# A minibinder against the urease accessory protein UreE

The binder covered a patch of UreE, a urease accessory protein from Pseudomonadota, where strands met a helix and neighbouring loops. The surface mixed hydrophobic side chains with charged ones, notably arginines.

Target sequence: MLKLTERLGPIETARASDTLTLPFESRTRGRLKATSDGGRELGLFLDRGSVLRDGDGLRAESGEIVMVQAADEPVVTAWVGAGLPLARLAYHLGNRHVQLALGENERGGFVRFPPDHVLEELAERLGARLERHVAPFDPEPGAYGAAGHHHGHDHVH

Starting binder sequence: SNRGYTREQSLAASRALLEETRRLLAENAGNPELAGAIAENIEFQEKELRRLEADSGSTAAAADALLDQVEFFFKEFQKEAQ

Folding the sequences together gives this model.
């Protein structure tokens, strides 16, 4: 078993000898038994800390480096125009005390979240075009940098 | 992993072993880093256990995989606790 003990933060792909593809919930764990994409048995023995992000490196006791990748999982992507439309969508959805991924590409700006009919309806009312699909889910970290989980102060309504 | 357990046997074993892991947590309350790691691991695995318990269509293989994880980390936490 390869024991991964050190978080490296974002790394260049060339530094990794293997990859580990995980859904978001698994990437919140410091202690996890998993199988690498190359078929190796891995044990995550990390101190409590921030969520593992797509592209983060993990260093093993052996010195070997494994890159974390966000797995495809069921999500809704709400597409809008970049800039102010994206800011408005993220603001109103964020008031719901939920984890959201944000991004932009050649198609526009987007907010992404696990399937939730309330958020889907709200996003449509705000003018988003919804895509229900499988894709990586790598939500915005919380202000404190930890797992990005809710604290009582975020639930104001 | 090849225990020959039914789904129900694997889920019951996981629950029992998570209770042993909770006792280990209590015994190690004086080590905040270890206690925090144990508590987070219990929370995650208990969520999986409840999900599988609620899904009558879940397989014996899925339940056995959960038991493998619970057993693995119980043994690793025992080693860390010395």
């Amino acid at each position: 078993m390869l024991k991964l003990t050190e978080r490296l933060g974002p790394i260049e792909t060339a530094r990794a000898s293997d990859t580990l593809t995980l859904p978001f919930e698994s990437r919140t764990r410091g202690r996890l038994k998993a199988t690498s994409d190359g078929g190796r048995e891995l044990g995550l023995f990390l101190d409590r800390g921030s969520v593992l992000r797509d592209g983060d490196g993990l260093r093993a006791e052996s010195g070997e480096i494994v890159m974390v990748q966000a797995a495809d999982e069921p999500v809704v992507t709400a597409w809008v125009g970049a800039g102010l439309p994206l800011a408005r969508l993220a603001y109103h959805l964020g008031n719901r005390h939920v984890q959201l991924a944000l991004g932009e590409n050649e198609r526009g700006g987007f907010v992404r979240f696990p399937p939730d009919h309330v958020l889907e309806e709200l996003a449509e009312r705000l003018g988003a075009r919804l895509e229900r699909h499988v894709a990586p889910f790598d939500p915005e970290p919380g202000a404190y940098g930890a797992a990005g989980h809710h604290h009582g102060h975020d639930h104001v309504h | 992993s090849n225990r020959g357990y039914t789904r129900e046997q694997s889920l019951a074993a996981s629950r029992a072993l998570l209770e042993e892991t909770r006792r280990l947590l209590a015994e190690n309350a004086g080590n905040p880093e270890l206690a925090g790691a144990i508590a987070e691991n219990i929370e995650f695995q208990e969520k999986e256990l409840r999900r599988l318990e609620a899904d009558s269509g879940s397989t014996a293989a899925a339940a056995d995989a959960l038991l493998d994880q619970v057993e693995f980390f119980f043994k690793e936490f025992q080693k860390e606790a010395q």

All structures and outcomes described here were computational predictions, and none was tested by experiment.

The 82-residue binder used helix 2 to face target E25, R29, R31, D47 and R48. Helix 3 laid F72, F73 and F77 over the strands bearing target R31, L32, K33 and F45. Each mutant was made from, and compared with, the best design up to that point, called the incumbent.

## The charged rim and the strand face

The double replacement K47Y/F77H reduced predicted binding. Binder K47 had formed a salt bridge with target E25, and binder F77 had rested against target R31. Tyrosine lacks lysine's charge, and histidine is smaller and more polar than phenylalanine, so either could have been responsible. The mutant could not be placed reliably on the target and was dropped.

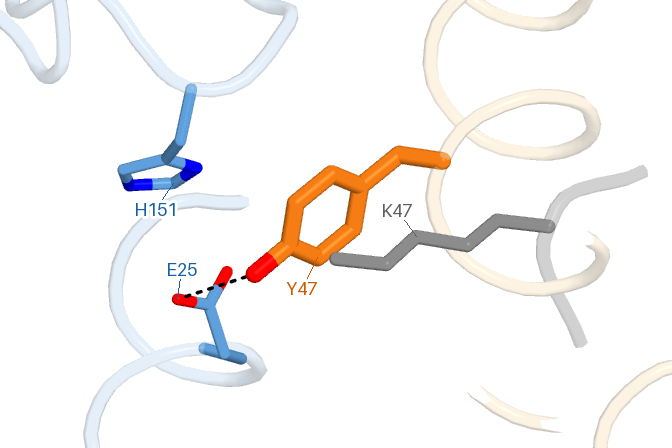
K47Y is shown with the old side chain in gray, the new one in orange, and target E25 and H151 in blue. Throughout, dashed lines are the polar contacts of just the one model drawn; the discussion ignores those that don't recur across predictions.

E33D was predicted to be neutral. Binder E33 had lain against target D47, acid beside acid, whereas the shorter aspartate kept no lasting contact. Any relief from repulsion may have been offset by lost packing, and the starting design remained the incumbent.

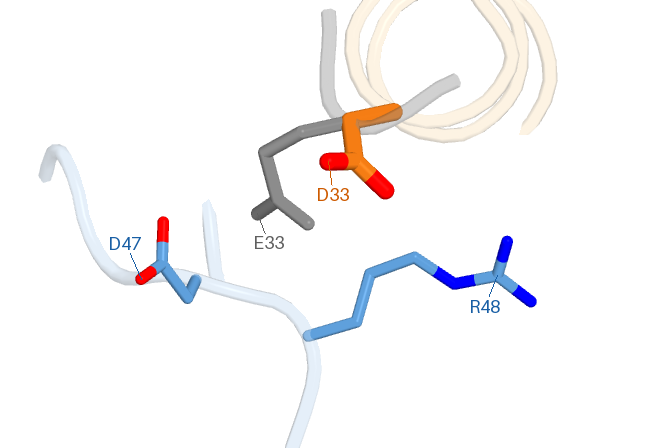
E33D is shown with target D47 and R48.

F77R gave a poorer predicted binder and was not kept. No dependable binding arrangement emerged, so the new contacts were unknown. The phenyl ring had lain on target R31, and putting a positive charge beside that arginine plausibly exchanged packing for repulsion.

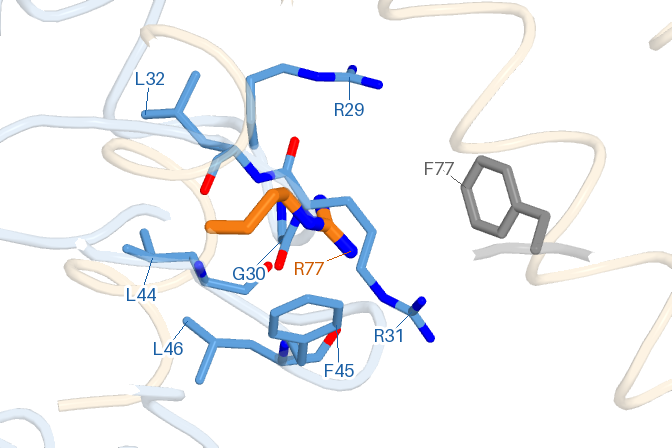
F77R is overlaid on the incumbent's pose, near target R31, L32 and F45.

With E40W/Q69Y, predicted binding was reduced. Binder E40 had made a salt bridge with target R48, and binder Q69 a hydrogen bond to the backbone of target K33. Bulky rings may have suited these polar sites badly, but the mutant's placement was uncertain and the effects could not be separated. The incumbent stood.

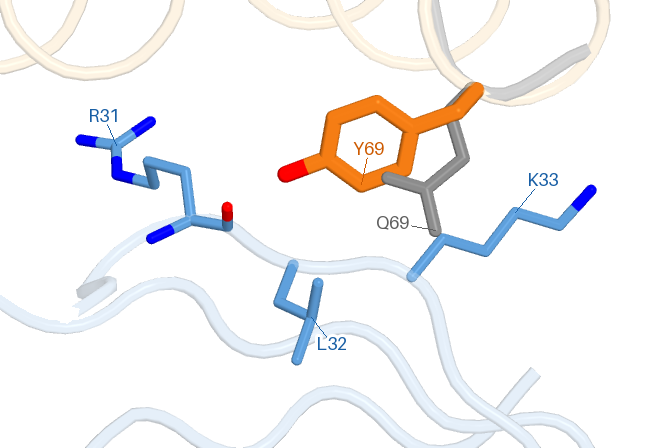
Q69Y is overlaid on the incumbent's pose, beside target R31, L32 and K33.

## Helix 2 and the target's arginines

N41Q left predicted binding essentially unchanged. The asparagine had only grazed target R31, while the longer glutamine hydrogen-bonded to target R29. The binder shifted, so that its F72 met target L32 and G43 and its F73 left target L32. This looked like an even exchange of contacts, and N41 was retained.

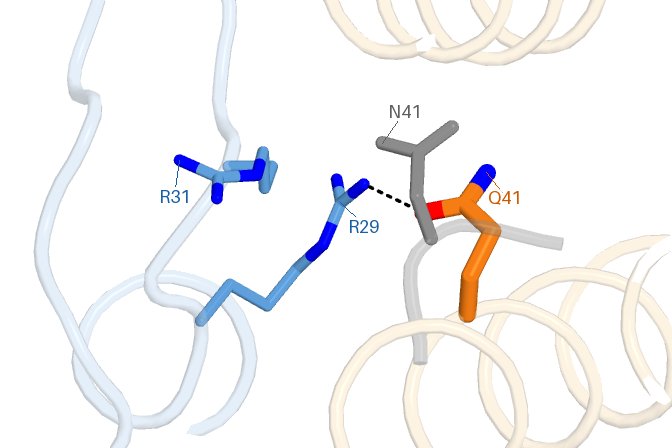
N41Q is shown with target R29 and R31.

E40D improved predicted binding and became the incumbent. The aspartate preserved the salt bridge with target R48 and added a backbone hydrogen bond with target R29. Nearby, binder N41 bonded to the backbone of target R31, binder E43 paired with target R29, and binder F44 reached target L32. Removing a methylene while keeping the charge may have let helix 2 settle closer.

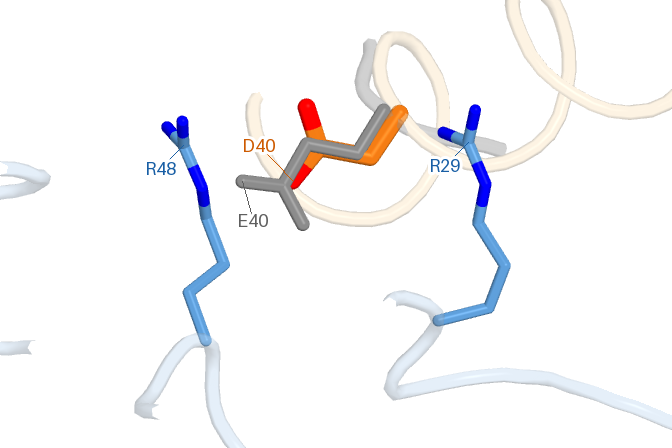
E40D is shown with target R29 and R48.

F44D/S56P was a far better predicted binder, and both replacements were carried forward. Binder F44 had touched target E25, R29 and L32, whereas D44 formed a salt bridge with target R48. The binder moved, pairing its E48 with target R29 and bonding its Q69 to the backbone of target K33, while the links newly made by its D40, N41 and E43 disappeared.

Binder position 56 lay in a loop and had no persistent target contact as either residue. Proline restricts the backbone and might have steadied that loop, while aspartate complemented the arginines, but this mutant could not show which mattered.

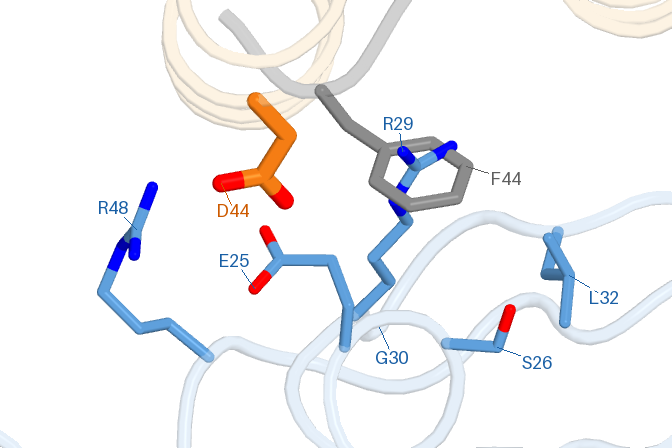
F44D is shown with target E25, R29, L32 and R48.

The pair E43R/Q45D was predicted to be beneficial and joined the incumbent. Binder position 43 exchanged a salt bridge with target R48 for a hydrogen bond to target H151. Binder position 45, previously unengaged, gained a salt bridge with target R29. That arginine also bonded to binder N41 and D44 while releasing binder E48. This polar cluster offered a plausible explanation, although neither replacement was tried alone.

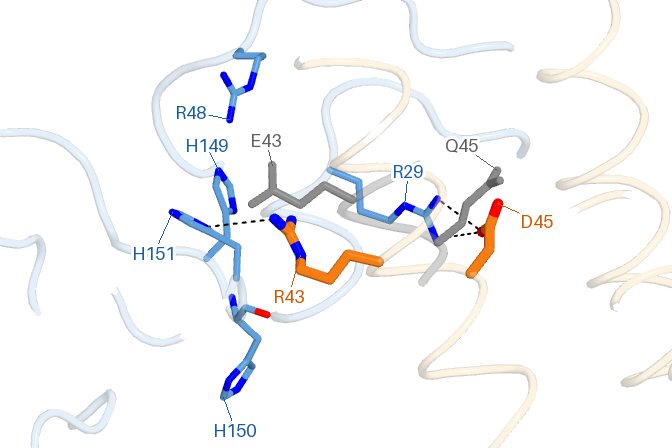
E43R and Q45D are shown with target R29, R48 and H149 to H151.

## The aromatic face of helix 3

Predicted binding was greatly reduced by F73D, which was discarded. The ring had nestled among target R31, L32, K33 and F45, whereas the aspartate paired with target R29. Binder N41 and D44 lost their bonds to that arginine, and new packing by binder Q69 and F72 did not compensate. A salt bridge was apparently no substitute for a large hydrophobic group at the centre of the interface.

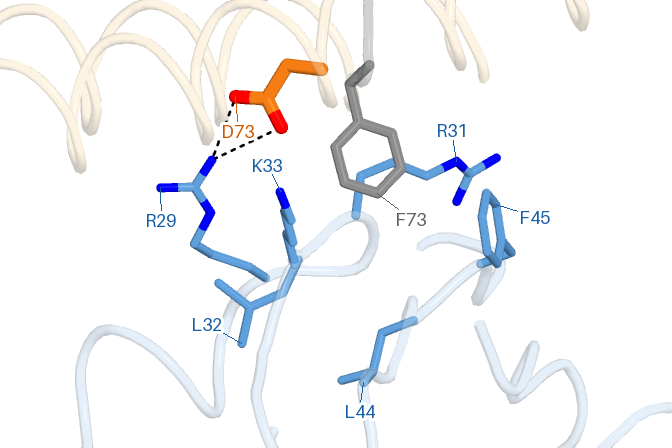
F73D is shown with target R29, R31, L32, K33 and F45.

E33D/F77R was predicted to be deleterious, so the incumbent stayed. Binder D33 withdrew from target D47, but binder R77 put a positive charge next to target R31, where the ring had packed. In the shifted complex, binder D40 paired with target R31, while binder N41 and D44 let go of target R29. Like charges also met between binder R43 and target R48, and between binder E48 and target E25. The earlier single mutants pointed to F77R as the likelier cause.

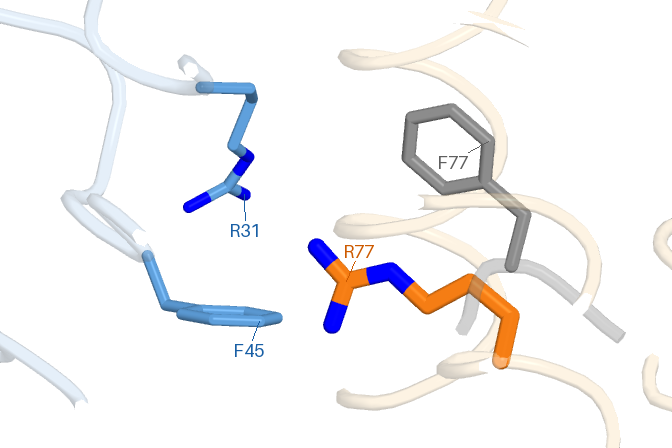
F77R is shown with target R31 and F45.

## Around target R29 and the flanking polar sites

D44F improved predicted binding and gave the next incumbent. The restored ring gave up the salt bridge with target R29 and lay against target E25 and R29, whose methylene groups offer nonpolar surface. Binder A37 now touched target R31, and the backbone of that arginine gained a hydrogen bond with binder N41 while losing one with binder Q69. The earlier gain from F44D/S56P may therefore have come from the proline, or the intervening replacements may have changed what position 44 needed.

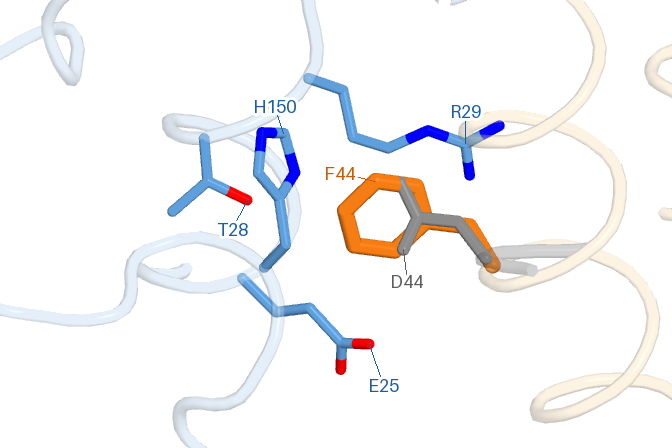
D44F is shown with target E25, T28, R29 and H150.

R43E/D45N made a poorer predicted binder and was set aside. Binder position 43 had no stable target contact before or after, but the uncharged N45 only brushed target R29, where D45 had formed a salt bridge. Binder N41 lost its hydrogen bonds and binder A37 its packing, although binder Q69 gained packing against target K33. The missing charge at position 45 was the more evident explanation, but an effect of the charge reversal at 43 could not be excluded.

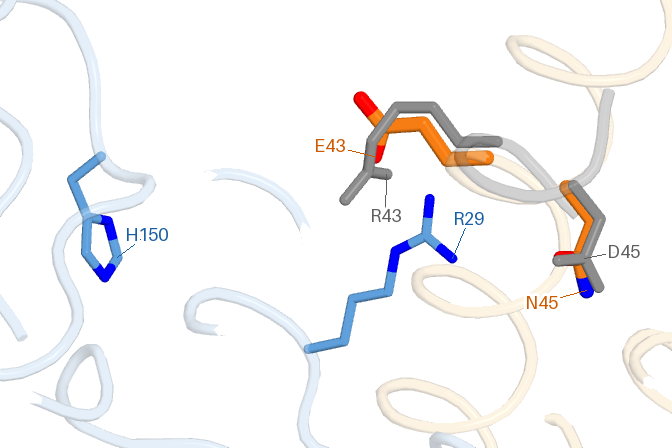
R43E and D45N are shown with target R29 and H150.

After F44Y, predicted binding was about the same, and F44 stayed. Tyrosine kept the ring against target E25 and R29, and added packing and hydrogen bonds with target T28, including its backbone. Such bonds replace ones that polar groups otherwise make with water, which may explain why they brought no clear benefit.

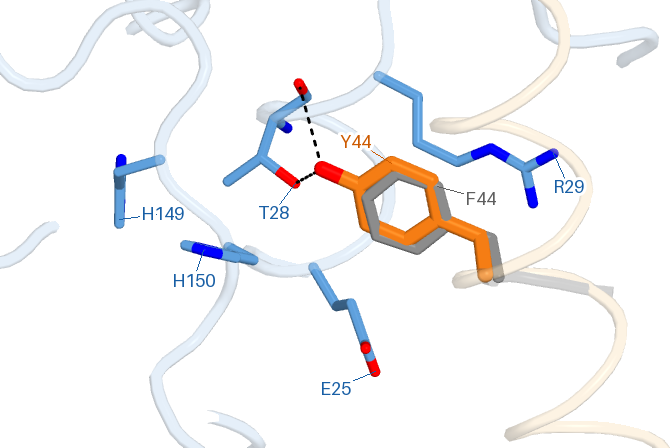
F44Y is shown with target E25, T28 and R29.

The replacement E48D was predicted to be neutral and was not adopted. Binder E48 had no consistent partner in this incumbent, and the aspartate only skimmed target R29. With its charge conserved, this marginal position seemed indifferent to the shortening. A new backbone hydrogen bond between binder G36 and target R48 made no evident difference.

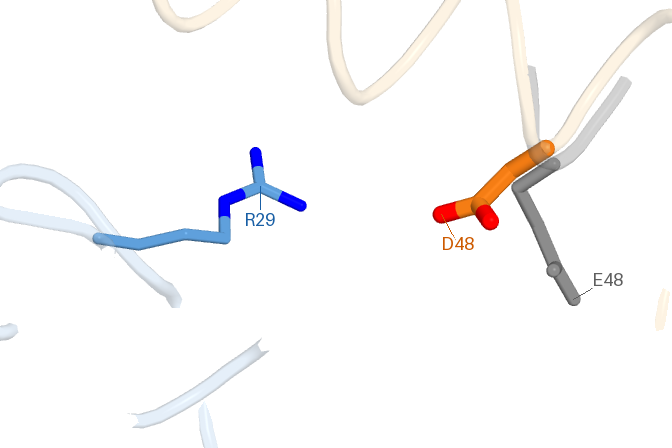
E48D is shown with target R29.

G36D/Q69D reduced predicted binding and was rejected. Binder G36 had scarcely reached target R48, and D36 formed a salt bridge with it. Binder D69 paired with the charge of target K33, replacing glutamine's hydrogen bond to that residue's backbone, and binder E76 paired with target K3. However, binder D40 and D45 lost their salt bridges, and binder N41 its bond to the backbone of target R31. The new charge pairs seemed to displace more useful interactions, though neither replacement could be singled out.

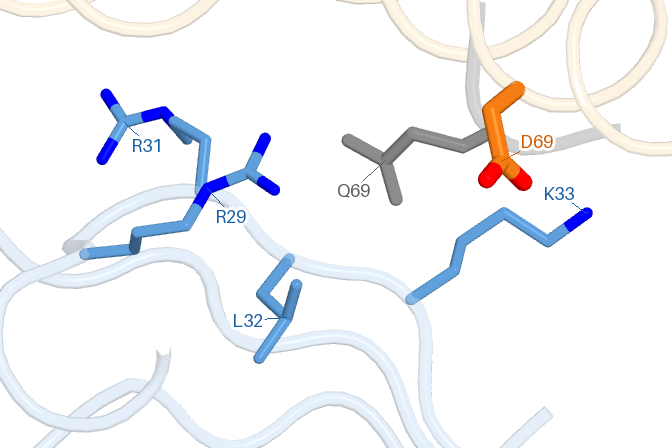
Q69D is shown with target R29, R31, L32 and K33.

F44N was predicted to be deleterious, leaving the incumbent in place. The small amide still touched target R29 but no longer reached target E25, and binder N41 lost its hydrogen bond to the backbone of target R31. In this background, phenylalanine and tyrosine fared better than aspartate or asparagine, suggesting that the site favored a ring broad enough to span target E25 and R29.

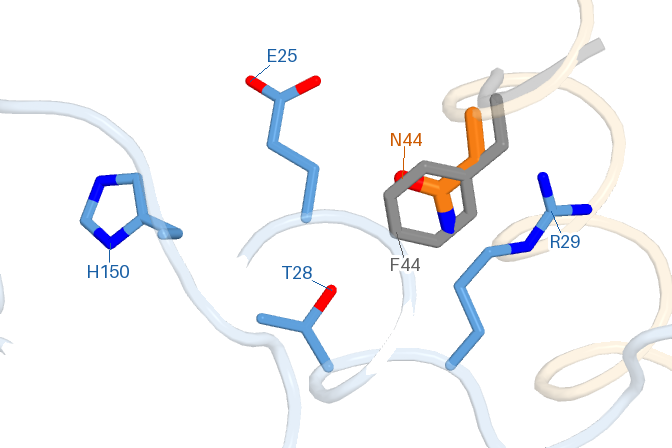
F44N is shown with target E25, T28, R29 and H150.

## The interface as a whole

The best design carried E40D/E43R/Q45D/S56P, with the original phenylalanine back at position 44. It was a far better predicted binder than the starting design, and its interface was modelled with confidence.

Final binder sequence: SNRGYTREQSLAASRALLEETRRLLAENAGNPELAGAIADNIRFDEKELRRLEADPGSTAAAADALLDQVEFFFKEFQKEAQ

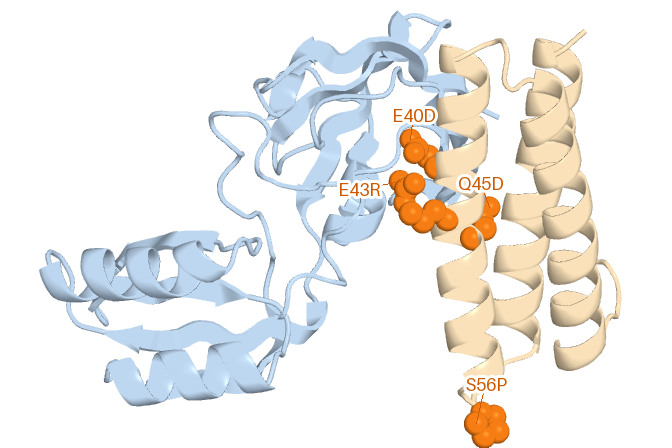
The final complex is shown with the target in pale blue, the binder in pale orange, and side chains that differ from the start as orange spheres.

On helix 3, the predictions favored an aromatic face, with binder F72, F73 and F77 covering the target's strands. Charged replacements reduced predicted binding at position 77 and sharply at 73, while 72 was never varied. Beside these rings, binder Q69 offered an amide to the backbone of target K33, and binder E80 paired with target R31.

On helix 2, the predictions favored short acids at binder positions 40 and 45, facing target R48 and R29 respectively. These went with a hydrogen-bonding amide at 41, an aromatic ring at 44, and a lysine at 47 opposite target E25. Binder R43 and P56 arrived in beneficial pairs, but their individual contributions remained unresolved.

The changes to avoid, by these predictions, were charges in the aromatic face, a small polar residue at 44 once D45 and R43 were present, and new salt bridges gained at the expense of the binder's existing bonds to target R29, R31 and R48.